# Fitting an antibody to a mixed surface on a phage integrase domain

This site poses a problem of mixed chemistry. Its helices expose greasy methionine, leucine and aromatic side chains right beside a glutamate and a glutamine, while nearby loops add lysine and histidine. A binder has to cover the nonpolar patches without stranding polar groups that give up their water. The target is a phage integrase N-terminal SAM-like domain-containing protein from Pseudoalteromonas, possibly just one domain of it.

Target sequence: MKSPFLTMIAEQMYLKHYAKSTIKAYLYWIASFIRFNSMRHPTTMGDNEVELFLNHLVNQQNVAPNTQTQALNALSFLFKVWKIN

Starting antibody Fv: VH: DVQLQESGPSLVKPSQTLSLTCSVTGDSKNIYLWSWIRKFPGNRLEYMGYVGYSGSTDYNPSLKSRISITRDTSKNQYYLDLNSVTTEDTATYYCANGYLEYWGQGTLVTVSA VL: DIVLTQSPATLSVTPGNSVSLSCRASQSVDAFLHWYQQKSHESPRLLIKFAYILSSGIPSRFSGSGSGTDFTLSINSVETEDFGMYFCQQAYQYPLTFGGGTKLEIK

Here is the predicted structure of the unmutated complex.
């Protein structure tokens, strides 16, 4: 099933001329973040939720530093562009 | 602010193609996904589908191969084509952004012989 | 498709009183549920987005609550301009779907 929220993010990234591979990676991390936070809309989330998610990636999934940076960049995009506070 | 306006015929005969245009004016730089919705007699709303900035589309399965949504970004216009209409396609047709926050005024289309 | 069931179908209220409108989803839509008002001869107007966030320009007497499958739109101290149709809409998955509506009318 196609998520309206992720679809709108993808189309906004196309409008801003992001590369297809970057869009795919960002959507993966944004979707993973939302699933980790019990499908709450990102407008209800902030730095605490990001920290818990990144800790989860390190502690439970042993995610490498480069992968952690990719995840953080995707989440920074989400909050910056959509101005979610 | 942004404004959307539907235009096209108000009467279409059965078996013909219903063609509508959505014109967008105002501050539209952040609109990247365009949707069509229709309201039947009796207040039932049906989401028809969208076209995105990338050209990607998604259509309500209830409309299957009858529907086409296209865009001309140079004109800031978005189009609905609905093929092989019947009287059951009589409805008020709305265009909207992908978030369904901005809606056009709506245009009533009657399908009648 | 996700089916949204609104109740009651019609709600009669004296201005000044408070009301609550129900929307129930056939499966969880998390917080991806919006509320619209539509008056005669007008386009739908977004009232509440993401279950409880008040849309810009909407009076504070409107509020939303719920998550998952059960959602409520509340109007505290109904005013005469509030009469009309109210629809819920899920944005959890395509195709987007709407509830059948609740008509709010003067008692």
């Amino acid at each position: 099933m196609k998520s309206p929220f992720l679809t709108m993010i993808a189309e906004q990234m196309y409008l801003k001329h992001y590369a297809k591979s970057t869009i795919k990676a960002y959507l993966y991390w944004i979707a993973s973040f939302i699933r980790f936070n019990s499908m709450r809309h990102p407008t209800t989330m902030g730095d605490n939720e990001v920290e818990l998610f990144l800790n989860h990636l390190v502690n439970q999934q042993n995610v490498a530093p480069n992968t952690q940076t990719q995840a953080l960049n995707a989440l920074s995009f989400l909050f910056k562009v959509w101005k979610i506070n | 602010d942004v404004q959307l306006q539907e235009s096209g015929p108000s009467l279409v005969k059965p078996s013909q193609t219903l063609s509508l245009t959505c014109s967008v004016t105002g501050d539209s730089k952040n609109i990247y996904l365009w949707s069509w919705i229709r309201k039947f007699p009796g207040n039932r709303l049906e989401y028809m589908g969208y076209v995105g900035y990338s050209g990607s589309t998604d259509y309500n399965p209830s409309l299957k191969s009858r529907i086409s949504i296209t865009r001309d970004t140079s004109k800031n216009q978005y189009y609905l084509d609905l093929n092989s209409v019947t009287t059951e396609d009589t409805a008020t047709y709305y265009c909207a952004n992908g978030y369904l926050e901005y809606w056009g005024q709506g245009t009533l289309v009657t399908v009648s012989a | 498709d996700i089916v949204l069931t609104q109740s009651p179908a019609t709600l009669s209220v004296t201005p000044g009183n408070s009301v609550s409108l129900s929307c129930r989803a056939s499966q969880s839509v998390d917080a991806f549920l919006h509320w619209y008002q539509q008056k005669s001869h007008e386009s739908p107007r977004l009232l509440i987005k993401f279950a409880y966030i008040l849309s810009s320009g909407i009076p504070s007497r409107f509020s939303g609550s719920g998550s998952g499958t059960d959602f409520t739109l509340s109007i505290n101290s109904v005013e005469t301009e509030d009469f009309g149709m109210y629809f819920c809409q899920q944005a959890y998955q395509y195709p987007l779907t709407f509830g059948g509506g609740t008509k709010l009318e003067i008692k």

All structures are computed, and every verdict on binding comes from prediction rather than measurement. Numbering is sequential along each chain. Antibody residues carry VH or VL, and unprefixed residues belong to the target. Each mutant is built from and compared with the reference, the best design so far.

## The helical face and its rim

The mutant with VH Y53R, VH G98S and VL F50W is predicted to bind about as well as the starting reference, which stays. VH R53 gives up packing on Y14 but keeps the backbone hydrogen bond to E11, which needs no particular side chain. VH S98 meets M8 and VL W50 reaches W82, to no net benefit.

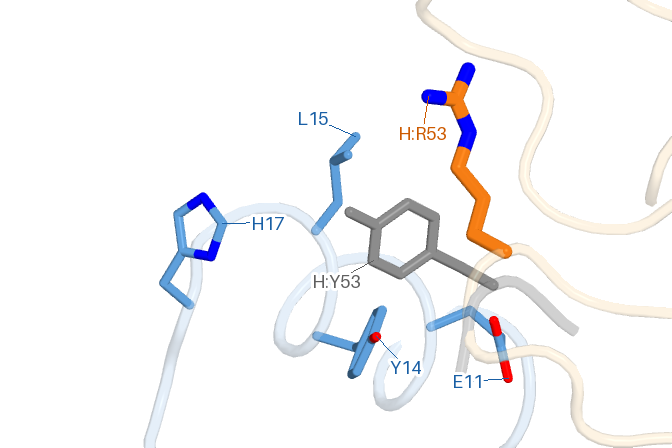
VH Y53R near E11, Y14 and L15, with the old side chain gray, the new one orange and target residues blue. The close-ups each come from a single predicted structure, whose polar contacts are dashed; the text follows the consensus of the predictions, so the two can differ.

VH Y32F with VL D30Y makes predicted binding stronger, and both are carried forward. Without the hydroxyl, VH F32 still lies on M8, E11 and Q12 and adds L15. VL Y30 puts a ring against M39 in place of a carboxylate. Either replacement could help by giving a nonpolar target side chain a less polar neighbor.

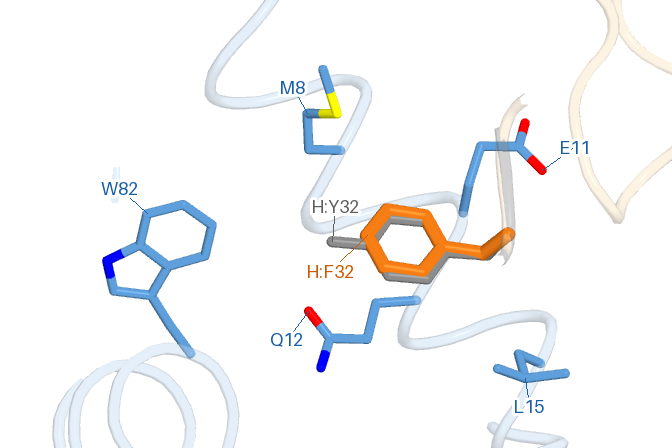
VH Y32F among M8, E11, Q12, L15 and W82.

With VH G98A, VL F50L and VL Q93I, the Fv is expected to bind more tightly, and this mutant becomes the reference. The methyl of VH A98 packs on M8, VL L50 keeps H41 while leaving W82, and VL I93 only grazes K2 and P4, as glutamine did. Nearby, VH Y99 gains a hydrogen bond to Q12 and VL F32 meets H41, although VH S56 loses its bond to E11. The benefit may come from this resettling as a whole.

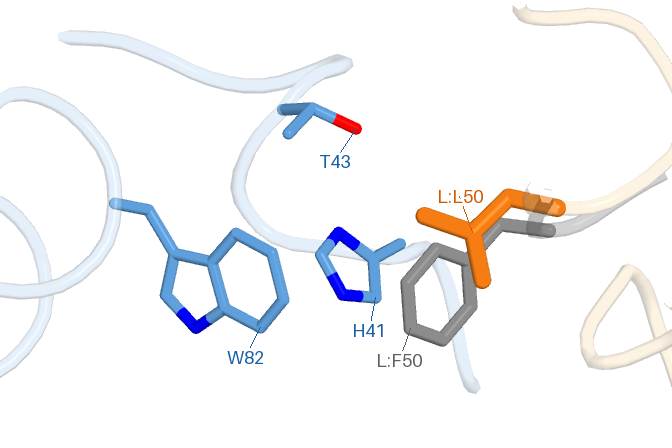
VL F50L beside H41, T43 and W82.

The mutant carrying VH F32W, VH Y50W and VL Y92K is predicted to bind less avidly and is set aside. VH W32 adds L15 and a hydrogen bond to the M8 backbone, but VH W50 loses the tyrosine's bond to K2. VL K92 brings a positive charge near that same lysine, another possible cost.

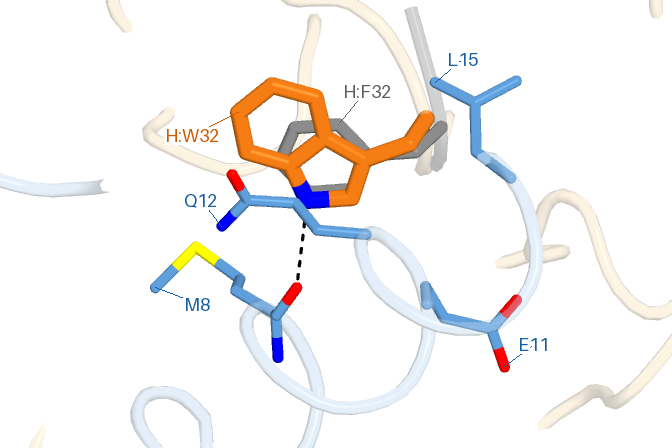
VH F32W against M8, E11, Q12 and L15.

Combining VH Y50H, VL F32Y and VL A91S strengthens predicted binding, so all three enter the reference. VH H50 loses the bond to K2 and hardly reaches T7, VL Y32 retains F5 and H41, and VL S91 stays at the edge of P4. These contacts do not explain the gain, but they suggest that the VH Y50 bond to K2 is dispensable.

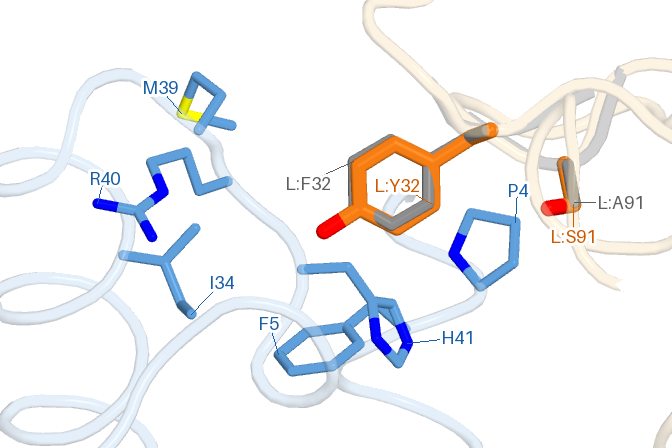
VL F32Y and VL A91S near P4, F5, M39 and H41.

## Around M8 and E11

With VH Y99L and VL Y30D, the Fv is modelled to bind far more loosely, and the reference stands. VH L99 still touches M8, but it loses the tyrosine's packing on W82 and has no hydroxyl for Q12. VL D30 returns a charge to the side of M39, so the damage could come from either chain.

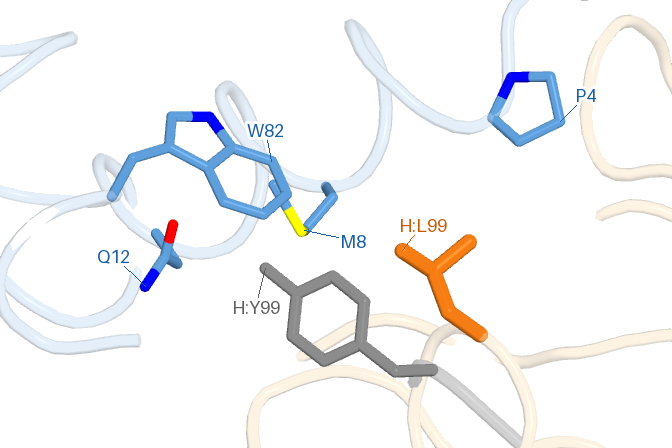
VH Y99L beside P4, M8, Q12 and W82.

The VH G52D and VH S54R mutant is predicted to bind much less avidly and is dropped. VH D52 sets a carboxylate against that of E11. VH R54 keeps Y14 but loses the serine's backbone and side-chain hydrogen bonds to E11, and the backbone bond from VH Y53 goes too. Repulsion and the loss of these partners probably compound each other.

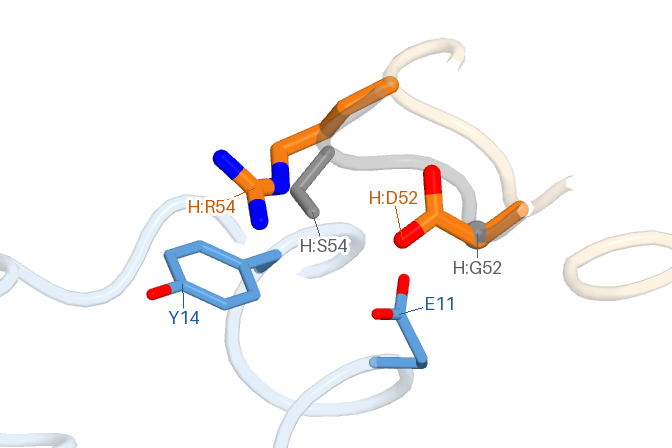
VH S54R and VH G52D next to E11 and Y14.

VH F32L with VL L50F weakens predicted binding, and neither is kept. VH L32 covers the same target residues as phenylalanine, plus L15, while VL F50 still meets H41. The bond from VH Y99 to Q12 disappears, however, so touching more residues need not mean a better fit.

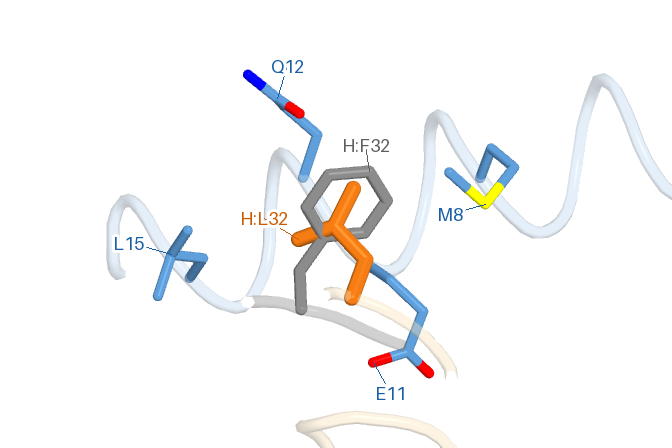
VH F32L against M8, E11, Q12 and L15.

Given VH Y53E, VH A98S and VL Y32H, the Fv is expected to bind much like the reference, which remains. VH E53 preserves the backbone bond to E11 and the packing on Y14 and L15. VH S98 only brushes M8, and VL H32 keeps F5 but loses H41. Having accepted either charge, VH position 53 appears to work mainly through its backbone.

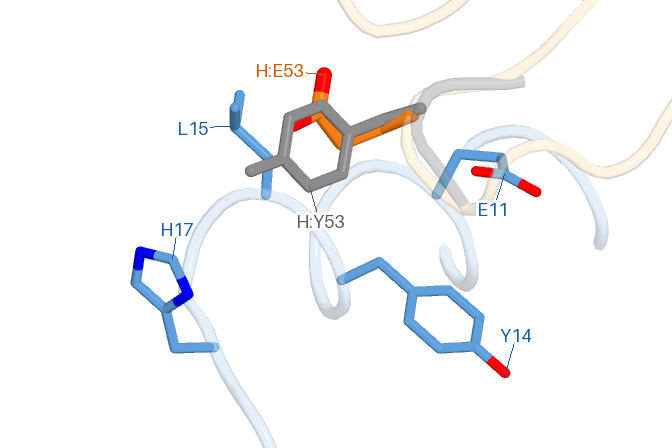
VH Y53E near E11, Y14, L15 and H17.

## The helix and the loops near F5 and K2

The mutant with VH L33F, VH G52N and VL Y32R is predicted to bind far less avidly and is discarded. It yields no reliable model of the complex, so its contacts are unknown. In the reference, these positions lie by M8, by E11, and against F5 and H41, respectively. Added bulk or charge could plausibly disturb any of them.

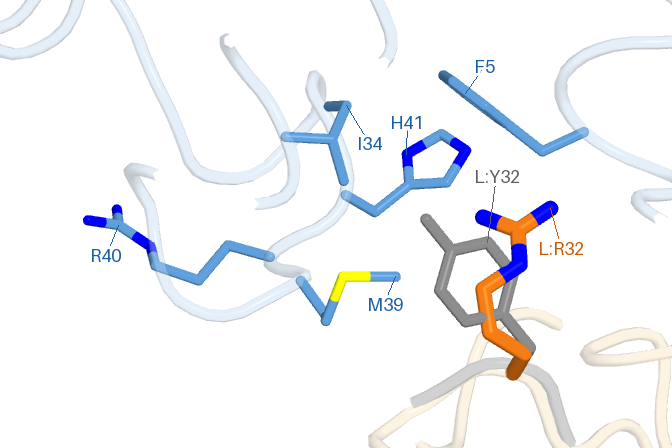
VL Y32R near F5, M39 and H41, with the mutant overlaid on the reference's pose.

Together, VH F32M, VH S54R and VL Y94F make predicted binding weaker, leaving the reference in place. VH M32 keeps its position's contacts. So does VL F94, including a backbone-to-backbone hydrogen bond with K2. VH R54 bonds to Y14 but again abandons E11, a plausible cause, though the bond from VH Y99 to Q12 and the packing of VL Y32 on F5 also vanish.

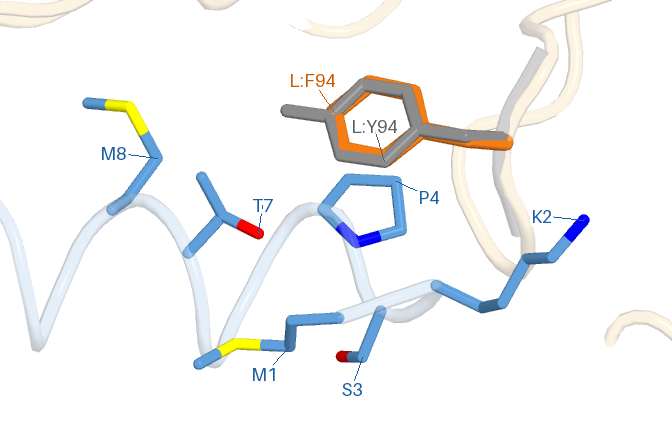
VL Y94F along K2, S3, P4 and T7.

With VL Y32F, VL Y92I and VL I93V, modelled binding is about the same, and the reference is retained. VL F32 covers F5 and H41 without a hydroxyl. VL I92 draws back from M39, and VL V93 trades K2 for M1. This edge seems to accommodate several nonpolar shapes.

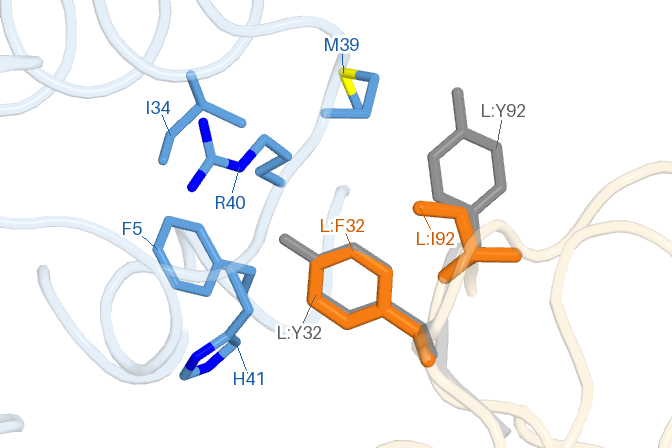
VL Y32F and VL Y92I near F5, M39 and H41.

## Across the VH and VL contacts

The VH F32H and VL L50T mutant is predicted to bind less avidly and is not adopted. VH H32 still lies on M8, E11 and Q12, and VL T50 on H41. Both side chains are more polar and neither gains a hydrogen bond to the target, which may matter, although the unchanged contacts offer no clear explanation.

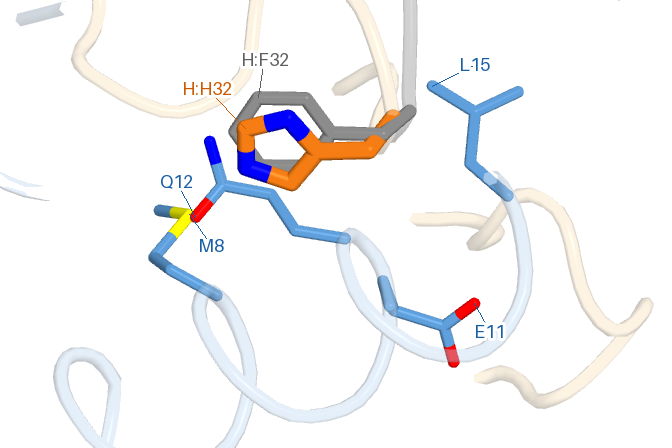
VH F32H against M8, E11 and Q12.

VH S54N with VL S91K lowers predicted affinity, so the reference holds. Even the modestly larger VH N54 loses both bonds to E11, and a new one from VH S56 apparently fails to compensate. VL K91 remains marginal to P4, while VL Y32 leaves F5 and bonds to the M39 backbone.

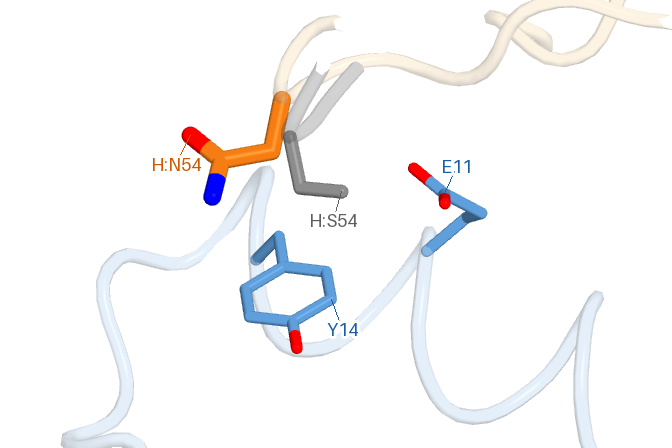
VH S54N beside E11 and Y14.

Carrying VL I53L and VL I93M, the Fv is expected to bind just like the reference, and neither replacement is kept. VL L53 settles on T43 and VL L50 reaches W82, while VL M93 loosens the contact with K2. These small peripheral shifts may simply balance.

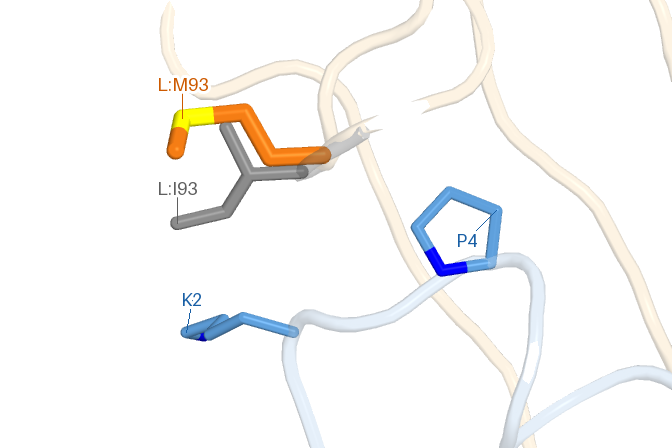
VL I93M near K2 and P4.

The VH F32T and VL Y92R mutant is predicted to bind about as well as the reference, which is unchanged. VH T32 exchanges M8 for L15, VL R92 leaves M39, and the bond from VH Y99 to Q12 is lost. In possible compensation, the VH N30 backbone bonds to Q12 and VH L33 packs on T7 and E11. A ring at VH position 32 is therefore not the only workable arrangement.

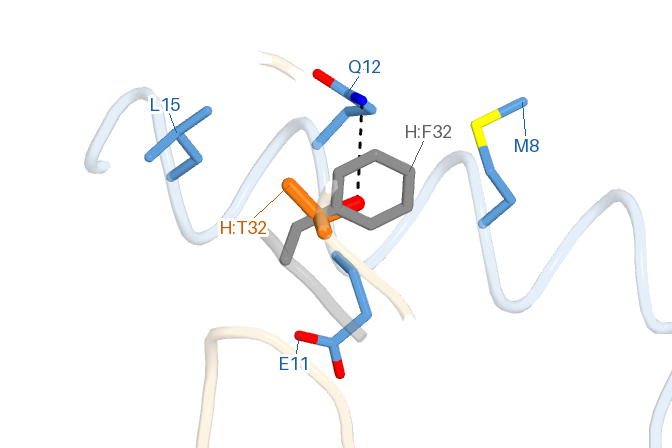
VH F32T among M8, E11, Q12 and L15.

VH F32M, VH S54Q and VL L96I together weaken predicted binding and are left behind. VH M32 preserves the phenylalanine's contacts, but VL I96 retreats from P4. VH Q54 keeps only Y14, losing the bonds to E11 as arginine and asparagine do.

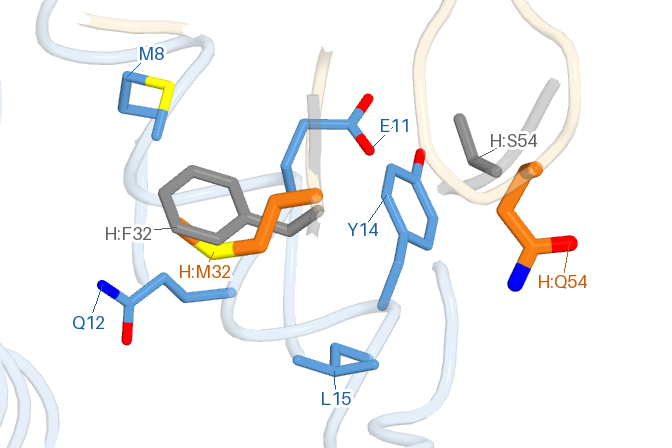
VH F32M and VH S54Q along M8, E11, Q12, Y14 and L15.

## What the target wants from a binder

The best design carries VH Y32F, Y50H and G98A with VL D30Y, F32Y, F50L, A91S and Q93I. It is predicted to bind far better than the start, with a confidently modelled interface.

Its sequence: VH: DVQLQESGPSLVKPSQTLSLTCSVTGDSKNIFLWSWIRKFPGNRLEYMGHVGYSGSTDYNPSLKSRISITRDTSKNQYYLDLNSVTTEDTATYYCANAYLEYWGQGTLVTVSA VL: DIVLTQSPATLSVTPGNSVSLSCRASQSVYAYLHWYQQKSHESPRLLIKLAYILSSGIPSRFSGSGSGTDFTLSINSVETEDFGMYFCQQSYIYPLTFGGGTKLEIK

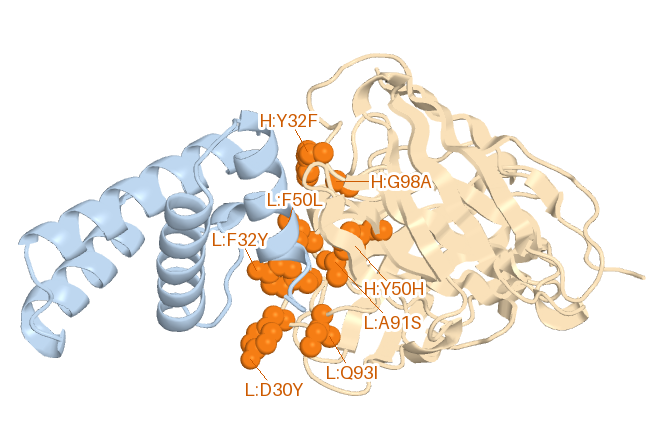
The whole final complex, with the target pale blue, the binder pale orange and side chains that differ from the start as orange spheres.

Because the replacements come in groups, preferences at single positions remain inferences. The predictions most consistently favor a small serine at VH 54, which joins the backbone of VH 53 in hydrogen bonding to E11. They also favor VH F32 over M8, E11 and Q12, and VH Y99, whose ring spans M8 and W82 while its hydroxyl reaches Q12.

On the other side, the models favor VL Y30 against M39, an aromatic ring at VL 32 against F5, and VL L50 against H41. VL Y94 and VL L96 cover P4, while K2 pairs with the VL Y94 backbone and forms a salt bridge with VH D58. The side chains at VH 53, VL 92 and VL 93 look more forgiving.

The predictions argue against enlarging VH S54 or VH G52, especially with an acid next to E11. They also disfavor stripping the rings from VH Y99 and VL Y30 together. Overall, they favor well-fitted rings on the nonpolar patches and a compact loop that keeps E11 hydrogen bonded.